Editing a nanobody against a DUF5660 protein

The target is a DUF5660 domain-containing protein from an Anaerolineales bacterium, and the sequence may cover just one domain. The binder is a 114-residue nanobody.

Target: MFKETVQLEKLRQKIEDTSYEAGDKTDYLSYGKPSPEQAKQTQALIDKLNAETKSAQAELKQTLETLRTQNPQVIEEWVNYHVSLLNNIINENSAHKDAKTRKFVAQETLEKWEKVRAGEMDYVNINWHFLKDYKDYVRKINEKSEISKVVQSATNQATSVQKKEEKKPFWKFW

Starting nanobody: DVQLQESGGGLVQAGGSLRLSCAASGSVFSFYSMGWWRQAPGKEREFVARITSDGDTTLADSVKGRFTISIDSAENTLALQMNRLKPEDTAVYYCFANLKGIYWGQGTQVTVSS

Structure prediction before any mutation:
């Protein structure tokens, strides 16, 4: 795999991570009932995360513009890596109650990656828990990775949300 | 730019059920979270339920065990299944969605008669 493909993917993952955290903090402001001081601190953190997201988005956009003129094969490889994994999900056979929704989300995500190939979008976030196994697989990307034809069907237990910093009741950051 | 439209409200007798739906102008899978708030006459808006992209669901204590929140991918809607309705559930129900800020629907009336 091209070194530049791995770097594109890591930059996409930075955008995904800062965007998700800002979304979680926005939810806290809406119904977490923060004190005025907690609300002020949370808004400041959201502003910082949004600035980091914007900076990473600008870097990704500039990198893509350069690659489209100088080495478009990197973008093709990046998109094909994701599309190959999503096609495995779309074509899997599963009796799981969420199999139709998982296939739908995979198809929608694949369509967004085709827009990236076409230059109509810069990146795709992998947000939904129905695709957690795909998300986890992609986070192991390195220069030795191949375009995968196999994604494990999410273990049916792993299609449930993986709660990394979950606390009672529902806020992740305190 | 995000538009949300609720449907499925109405009049129902206590103990009955209703299913609310919220349609979005884009994909329901584009948001970090979606959910429901409600406002009874003369009261402040109160949280009912939310679902996140991680699949986390949160329900207010007053509706736990009676209400279920879900996404209907075939219809591209957020749903709220409301069972064992009580007169205290009478309110305008608002859909919300979070994508770099909170967007609100216009609301749908739910009236539960004794």
């Amino acid at each position: 795999m091209f070194k530049e493909t791995v770097q594109l993917e890591k930059l996409r993952q930075k955008i995904e991570d800062t965007s998700y955290e800002a979304g979680d903090k926005t939810d806290y402001l809406s119904y977490g009932k923060p004190s005025p001081e907690q609300a002020k601190q949370t808004q400041a953190l959201i502003d910082k995360l949004n600035a980091e997201t914007k900076s990473a988005q600008a870097e990704l956009k500039q990198t893509l513009e350069t690659l489209r003129t100088q080495n478009p094969q990197v973008i093709e490889e990046w998109v094909n890596y994701h599309v190959s994994l999503l096609n495995n999900i779309i074509n899997e056979n599963s009796a799981h109650k969420d199999a139709k929704t998982r296939k739908f989300v995979a198809q929608e995500t694949l369509e967004k990656w085709e827009k990236v190939r076409a230059g109509e979008m810069d990146y795709v976030n992998i947000n939904w828990h129905f695709l957690k196994d795909y998300k986890d697989y992609v986070r192991k990307i390195n220069e030795k990775s191949e375009i995968s034809k196999v994604v494990q069907s999410a273990t049916n237990q792993a299609t449930s949300v993986q709660k990394k910093e979950e606390k009672k009741p529902f806020w992740k950051f305190w | 730019d995000v538009q949300l439209q609720e449907s499925g409200g109405g009049l129902v007798q206590a103990g009955g059920s209703l299913r609310l739906s919220c349609a979005a102008s884009g994909s329901v899978f584009s948001f970090y979270s979606m959910g429901w708030w409600r406002q009874a006459p003369g009261k402040e808006r109160e949280f009912v339920a939310r679902i996140t992209s991680d699949g986390d669901t949160t329900l207010a204590d007053s509706v736990k065990g009676r209400f279920t929140i879900s996404i209907d991918s075939a219809e591209n809607t957020l749903a709220l299944q409301m069972n064992r309705l009580k007169p205290e559930d009478t309110a305008v129900y608002y859909c919300f969605a979070n994508l770099k800020g909170i967007y609100w629907g216009q609301g749908t009336q739910v009236t539960v008669s004794s």

The site on the target includes an acidic helical stretch from Glu16 to Tyr31, another helical surface around Phe104 and Glu108, and a loop from Asn127 to Phe130. Numbering runs sequentially along each chain, without an antibody scheme. All structures and outcomes here are computed, not measured. Each round edits the reference, meaning the best design so far.

1. In CDR1, binder Ser27 hydrogen-bonds to target Glu108, and binder Phe31 grazes target Trp128. Does S27W/F31D reduce predicted binding? Result: Yes, sharply, and the starting design remains the reference. The model finds no reliable pose. A bulky ring at 27 or a new negative charge at 31 could be responsible, but the pair cannot tell us which.

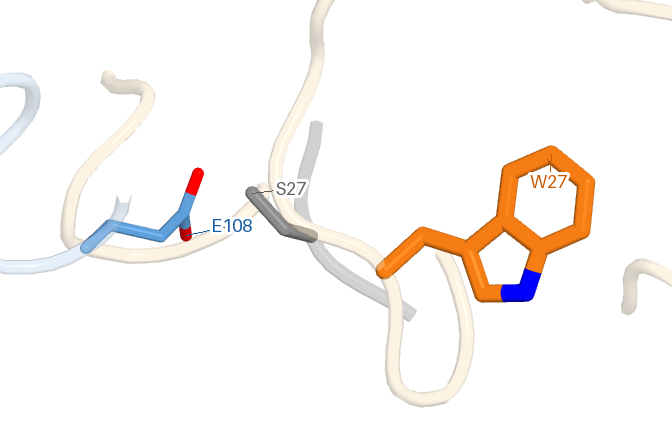
S27W overlaid on the reference pose near target Glu108, with the old side chain gray, the new one orange and target residues blue. Throughout, dashed lines are the polar contacts of just the one model drawn; the text follows the consensus of the predictions, so the two can differ.

2. Binder Asp54, in CDR2, hydrogen-bonds to target Tyr20 and rests against it. Evaluate D54R: better binder, worse binder, or equivalent? Result: A better binder by prediction, and the new reference. Arg54 still lies against Tyr20, forms a salt bridge with target Asp17 and makes a backbone hydrogen bond with target Asn127. Binder Arg50 gains a salt bridge to target Asp24, and binder Thr52 bonds to Tyr20. Reversing the charge probably suits the acidic helix enough to offset nearby target Lys135 and Arg139 and the loss of binder Ser27's bond.

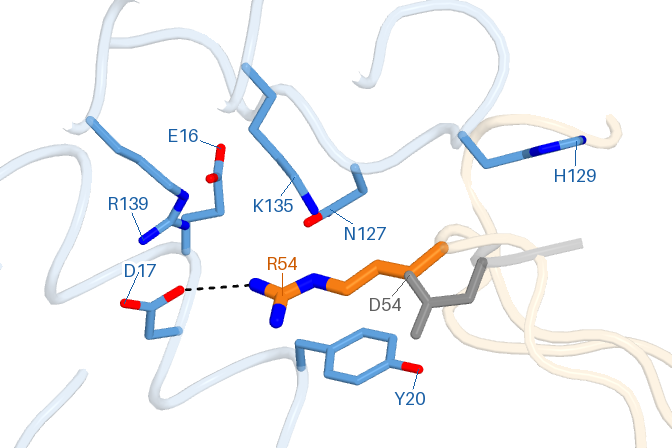
D54R among target Asp17, Tyr20, Asn127, Lys135 and Arg139.

3. Binder Thr52 and Arg54 both touch target Tyr20, and Arg54 pairs with target Asp17. How does T52Q/R54L compare with the reference in predicted affinity? Result: It falls far short and is set aside. No dependable pose emerges. Leucine cannot form the salt bridge, and glutamine may be too long for threonine's place.

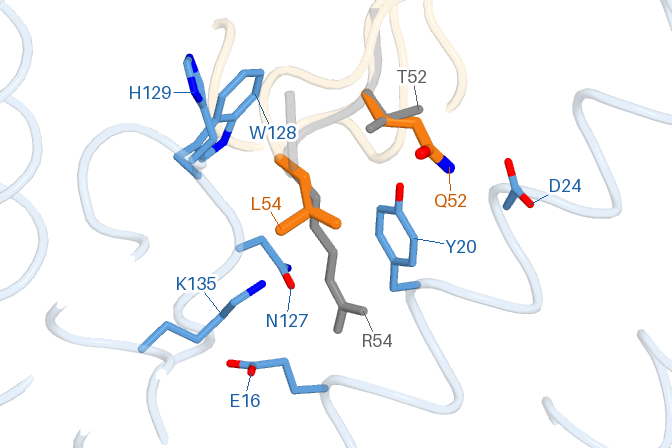
T52Q/R54L overlaid on the reference pose near target Tyr20, Asp24 and Trp128.

4. Binder Ser33, in CDR1, hydrogen-bonds to target Asp27. Does S33R weaken binding in the model? Result: Yes, it does, so Ser33 stays. Arg33 forms a salt bridge with Asp27 and touches target Gly23, but binder Arg50 and Asn98 lose contacts with Asp27, and binder Tyr32 leaves Gly23. The long side chain seems to displace neighbours that already serve this patch.

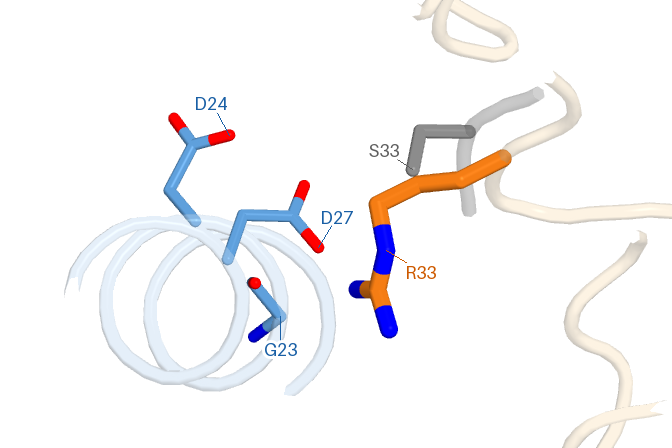
S33R beside target Gly23, Asp24 and Asp27.

5. Binder Phe29, in CDR1, nestles among target Phe104, Val105, Trp128 and Phe130, while binder Thr52 bonds to target Tyr20. Is F29N/T52N better, worse or equivalent? Result: Equivalent as modelled, and the reference stands. Asn29 keeps contact with Trp128 and hydrogen-bonds to target Glu108, as binder Ser27 does again. Asn52 only brushes target Asp24, and binder Arg50 loses its salt bridges. The new polar contacts may compensate, though the tie is surprising given these losses.

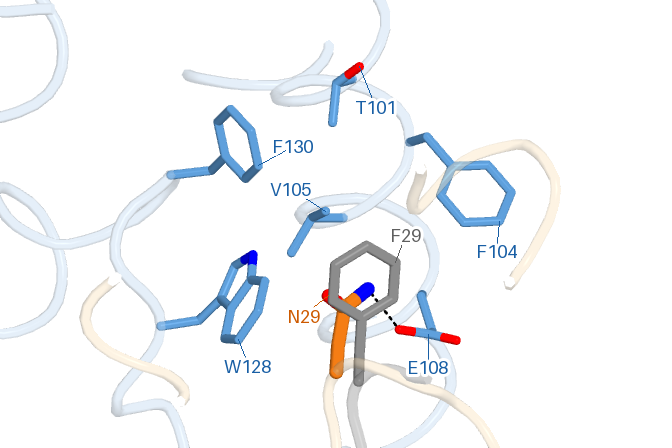
F29N near target Phe104, Val105, Glu108, Trp128 and Phe130.

6. In CDR3, binder Asn98 hydrogen-bonds to target Asp27, and binder Lys100 has no lasting contact. Where does N98H/K100M stand against the reference? Result: It outperforms it in predicted affinity and takes its place. His98 keeps the bond and adds packing against target Gly23 and Thr26, while Met100 stays clear of the target. Binder Ser27 regains target Glu108. The ring plausibly covers the helix better, though this round cannot divide the credit.

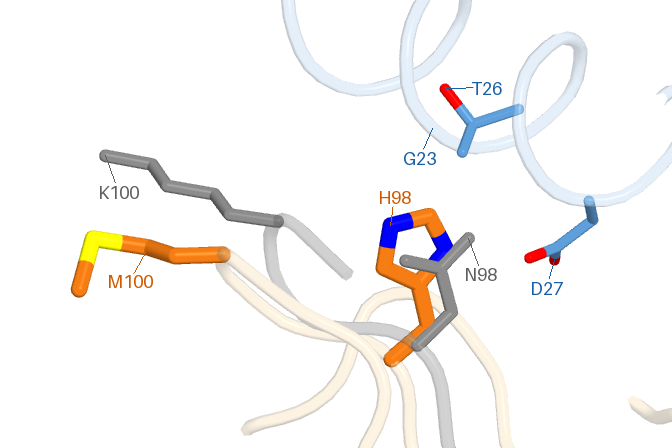
N98H/K100M with target Gly23, Thr26 and Asp27.

7. Binder Val28, in CDR1, skims target Trp128, and binder Gly55, in CDR2, skims target His129. Does V28S/G55K reduce predicted binding? Result: Yes, and neither edit is kept. Ser28 makes no stable contact, Lys55 leans on His129, and the pose shifts. Binder Phe29 loses target Thr101 and Val105 and its backbone bond to Trp128. A side chain at 55 may push the nanobody out of position, although V28S could also contribute.

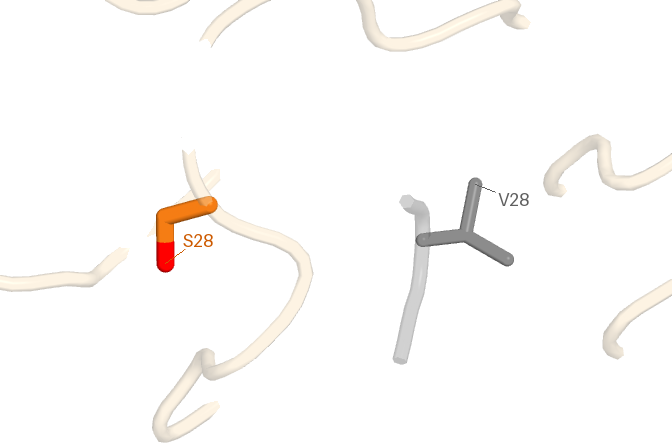
V28S, with the earlier binder overlaid on the new pose and no target residue close enough to draw.

8. Binder Ser30, in CDR1, has only slight contact with target Trp128, and binder Thr57, in CDR2, has no persistent partner. Evaluate S30N/T57I: better, worse or equivalent? Result: A better binder by prediction, so both edits carry forward. Asn30 hydrogen-bonds to target Lys112, while Ile57 remains out of contact. Trp128 now meets binder Arg54 instead of binder Phe29. The amide's extra reach may explain the gain, but an indirect effect of Ile57 remains possible.

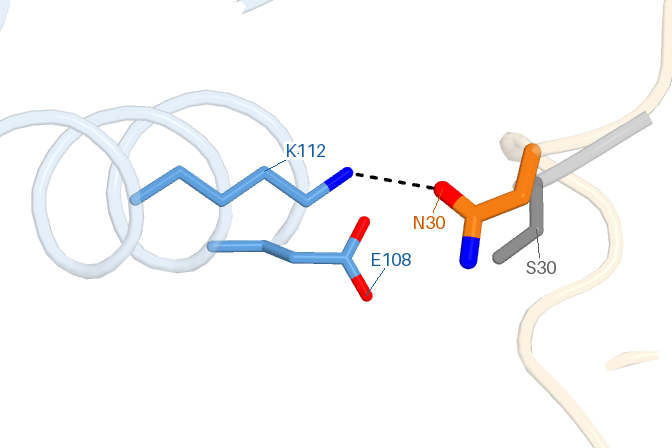
S30N near target Glu108 and Lys112.

9. Binder Arg50, in CDR2, forms salt bridges with target Asp24 and Asp27, and both stacks against and hydrogen-bonds to target Tyr31. How does R50T compare in modelled affinity? Result: It falls far below the reference and is dropped. The model cannot place it with confidence. Threonine lacks both charge and reach. Since round 5 tolerated losing the salt bridges, the hold on Tyr31 probably matters too.

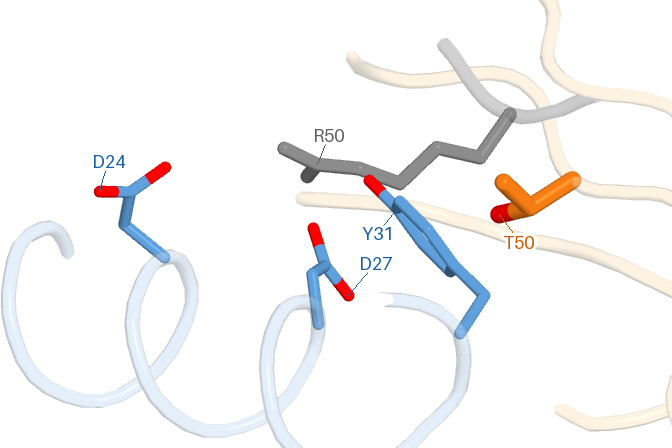
R50T beside target Asp24, Asp27 and Tyr31.

10. In CDR3, binder His98 covers target Gly23 and Thr26 and bonds to target Asp27, while binder Ile102 grazes target Ser30. Does H98N/I102L lower predicted binding? Result: Yes, so the reference is unchanged. Asn98 hydrogen-bonds to Asp27 and the Gly23 backbone, and Leu102 rests on Thr26. These contacts apparently do not replace the ring's packing, though either edit could carry the cost.

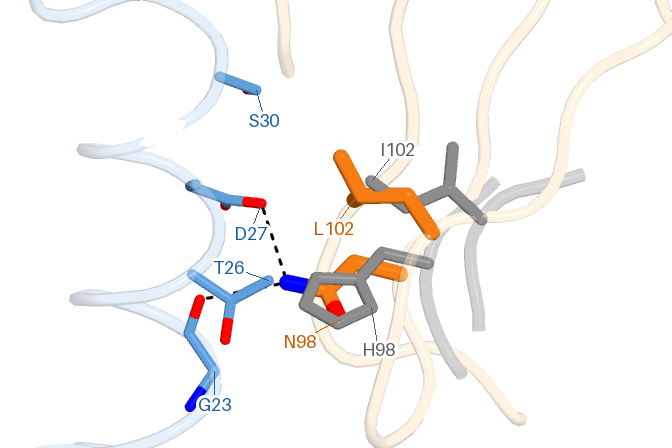
H98N/I102L with target Gly23, Thr26, Asp27 and Ser30.

11. Binder His98 still sits over target Gly23, Thr26 and Asp27. Is H98N alone better, worse or equivalent? Result: A worse binder in the model, so histidine stays. Asn98 again bonds to Asp27 and the Gly23 backbone without packing there, and binder Arg54 loses target Trp128. Because Met100 is still present, this isolates a preference for histidine, probably for the surface its ring covers.

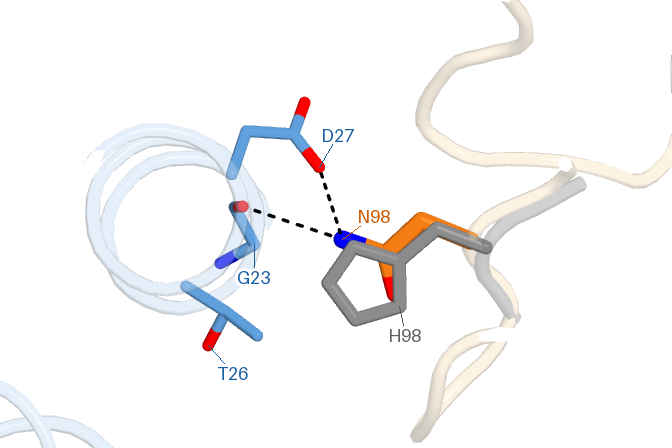
H98N beside target Gly23, Thr26 and Asp27.

12. Binder Arg50 holds target Asp24, Asp27 and Tyr31, and binder Arg54 holds target Asp17, Tyr20 and Trp128. How does R50I/R54P measure up? Result: Its predicted affinity falls far short of the reference, and it is discarded. No trustworthy pose is found. Both positive charges are gone, and proline may distort CDR2. Given round 9, losing Arg50 could be enough by itself.

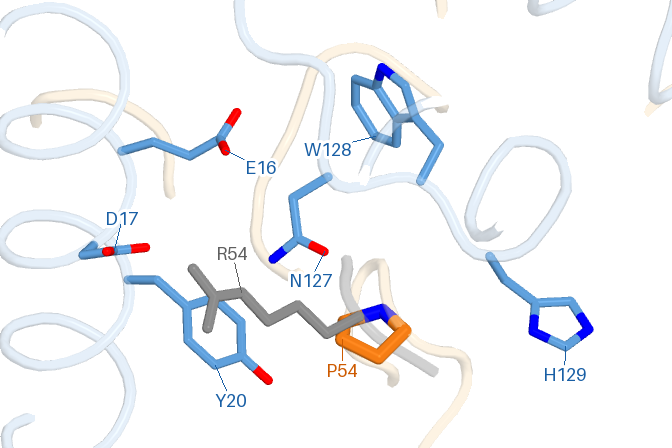
R54P near target Asp17, Tyr20 and Trp128.

13. Binder Thr52 bonds to and touches target Tyr20, while binder Leu99, in CDR3, has no settled contact. Does T52N/L99W reduce expected binding? Result: Yes, and the reference remains. Asn52 leaves Tyr20, only brushing target Asp27 and Trp128, and Trp99 finds no partner. Binder Arg50 loses target Asp24, and framework Trp37 loses target Tyr31. T52N may unsettle Arg50, but it was also part of the tie in round 5, so we cannot blame it alone.

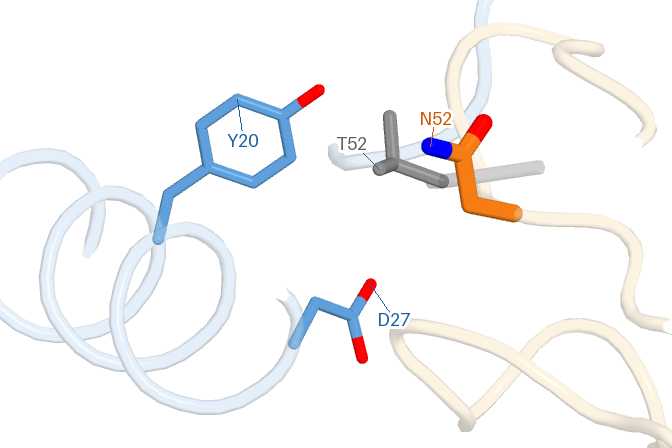
T52N near target Tyr20 and Asp27.

14. Binder Ser27 bonds to target Glu108, and binder Arg54 pairs with target Asp17. Evaluate S27Y/R54F: better, worse or equivalent? Result: A far worse binder by prediction, and it is not kept. The pose is too uncertain to read. Phenylalanine gives up the salt bridge, and tyrosine may be too bulky at 27, as tryptophan may have been.

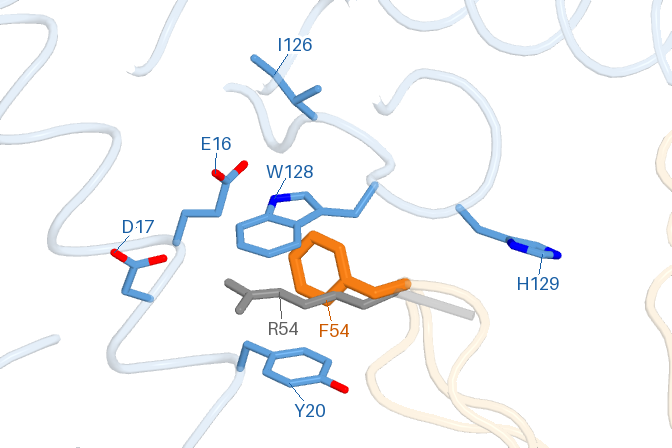
R54F overlaid on the reference pose near target Asp17, Tyr20 and Trp128.

15. Binder Tyr32, in CDR1, lies against target Ser19 and Gly23, and binder Arg54 against target Tyr20 and Trp128. How does Y32G/R54M compare with the reference? Result: It falls far short in computed affinity and is set aside. The model settles on no convincing pose. Glycine removes the ring, while methionine offers length without a charge for target Asp17. Either loss could matter.

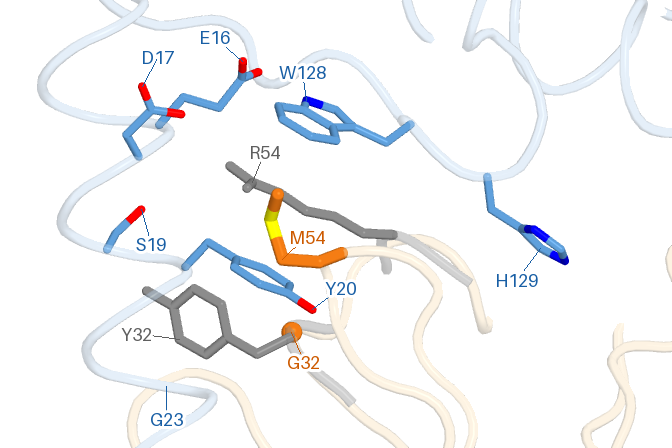
Y32G/R54M overlaid on the reference pose near target Asp17, Ser19, Tyr20 and Gly23.

16. Binder Thr52 and Arg54 share target Tyr20, with Arg54 also reaching target Asp17 and Trp128. Does T52M/R54W reduce predicted binding? Result: Yes, greatly, and the reference stands. There is no reliable pose to inspect. Bulky, largely nonpolar side chains probably fit poorly where a hydroxyl and a charge had partners.

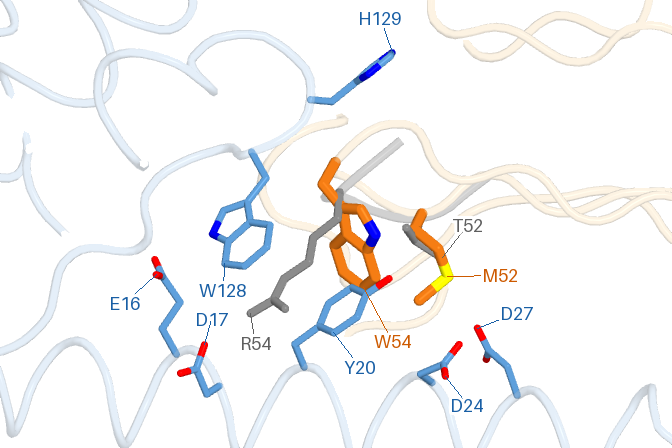
T52M/R54W overlaid on the reference pose near target Asp17, Tyr20 and Trp128.

17. Binder Ser33 and His98 both hydrogen-bond to target Asp27. Is S33R/H98E better, worse or equivalent? Result: Far worse as modelled, and neither edit stays. Arg33 pairs with Asp27, touches target Gly23 and bonds to the target's Tyr20 backbone, but Glu98 hardly reaches Gly23. Binder Arg50 loses its packing on Asp27, as in round 4. Glutamate probably compounds the crowding by removing the ring and bringing negative charge near Asp27.

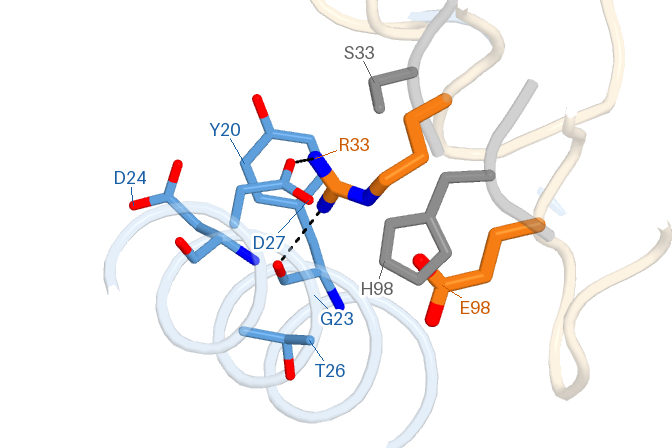
S33R/H98E with target Tyr20, Gly23, Thr26 and Asp27.

18. Binder Gly55 lightly touches target His129, and binder Ile102 lightly touches target Ser30. How does G55L/I102R compare in predicted affinity? Result: It falls short of the reference and is not adopted. Leu55 rests on His129, while Arg102 forms a salt bridge with target Asp27 and hydrogen-bonds to Ser30 and the target's Thr26 backbone. These gains do not explain the decline. As in round 7, replacing glycine may strain CDR2.

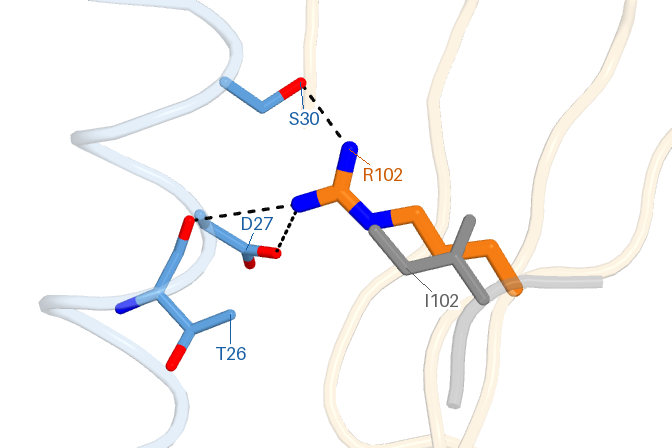
I102R beside target Thr26, Asp27 and Ser30.

The best design is the one from round 8, carrying S30N/D54R/T57I/N98H/K100M. It has a confidently modelled interface and is predicted to bind far better than the start.

Final nanobody: DVQLQESGGGLVQAGGSLRLSCAASGSVFNFYSMGWWRQAPGKEREFVARITSRGDITLADSVKGRFTISIDSAENTLALQMNRLKPEDTAVYYCFAHLMGIYWGQGTQVTVSS

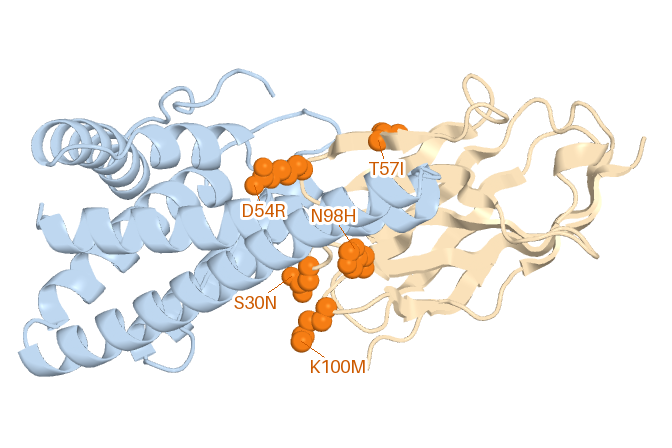
The final complex, with the target pale blue, the binder pale orange and side chains that differ from the start as orange spheres.

What does this target want? The predictions favor long, positive side chains in CDR2, with Arg50 facing target Asp24, Asp27 and Tyr31, and Arg54 facing target Asp17 and Tyr20. They favor a hydrogen-bonding ring, His98, over target Gly23 and Thr26, and a small Ser33 beside target Asp27. Single edits support each of these choices.

Less certainly, they favor small polar binder residues: Ser27 for target Glu108, Asn30 for target Lys112 and Thr52 for target Tyr20. Binder Tyr32 covers the acidic helix, and framework Trp37 and Phe47 meet target Tyr31. Binder Phe29 fills the nonpolar patch around target Phe104, though one variant did as well without it.

The predictions argue against shortening binder Arg50 or crowding target Asp27 with further arginines. On evidence from paired edits only, they also disfavor nonpolar residues at binder position 54, large rings at 27, an acid at 98 and replacing Gly55. A new salt bridge is worth little if it displaces the contacts around it.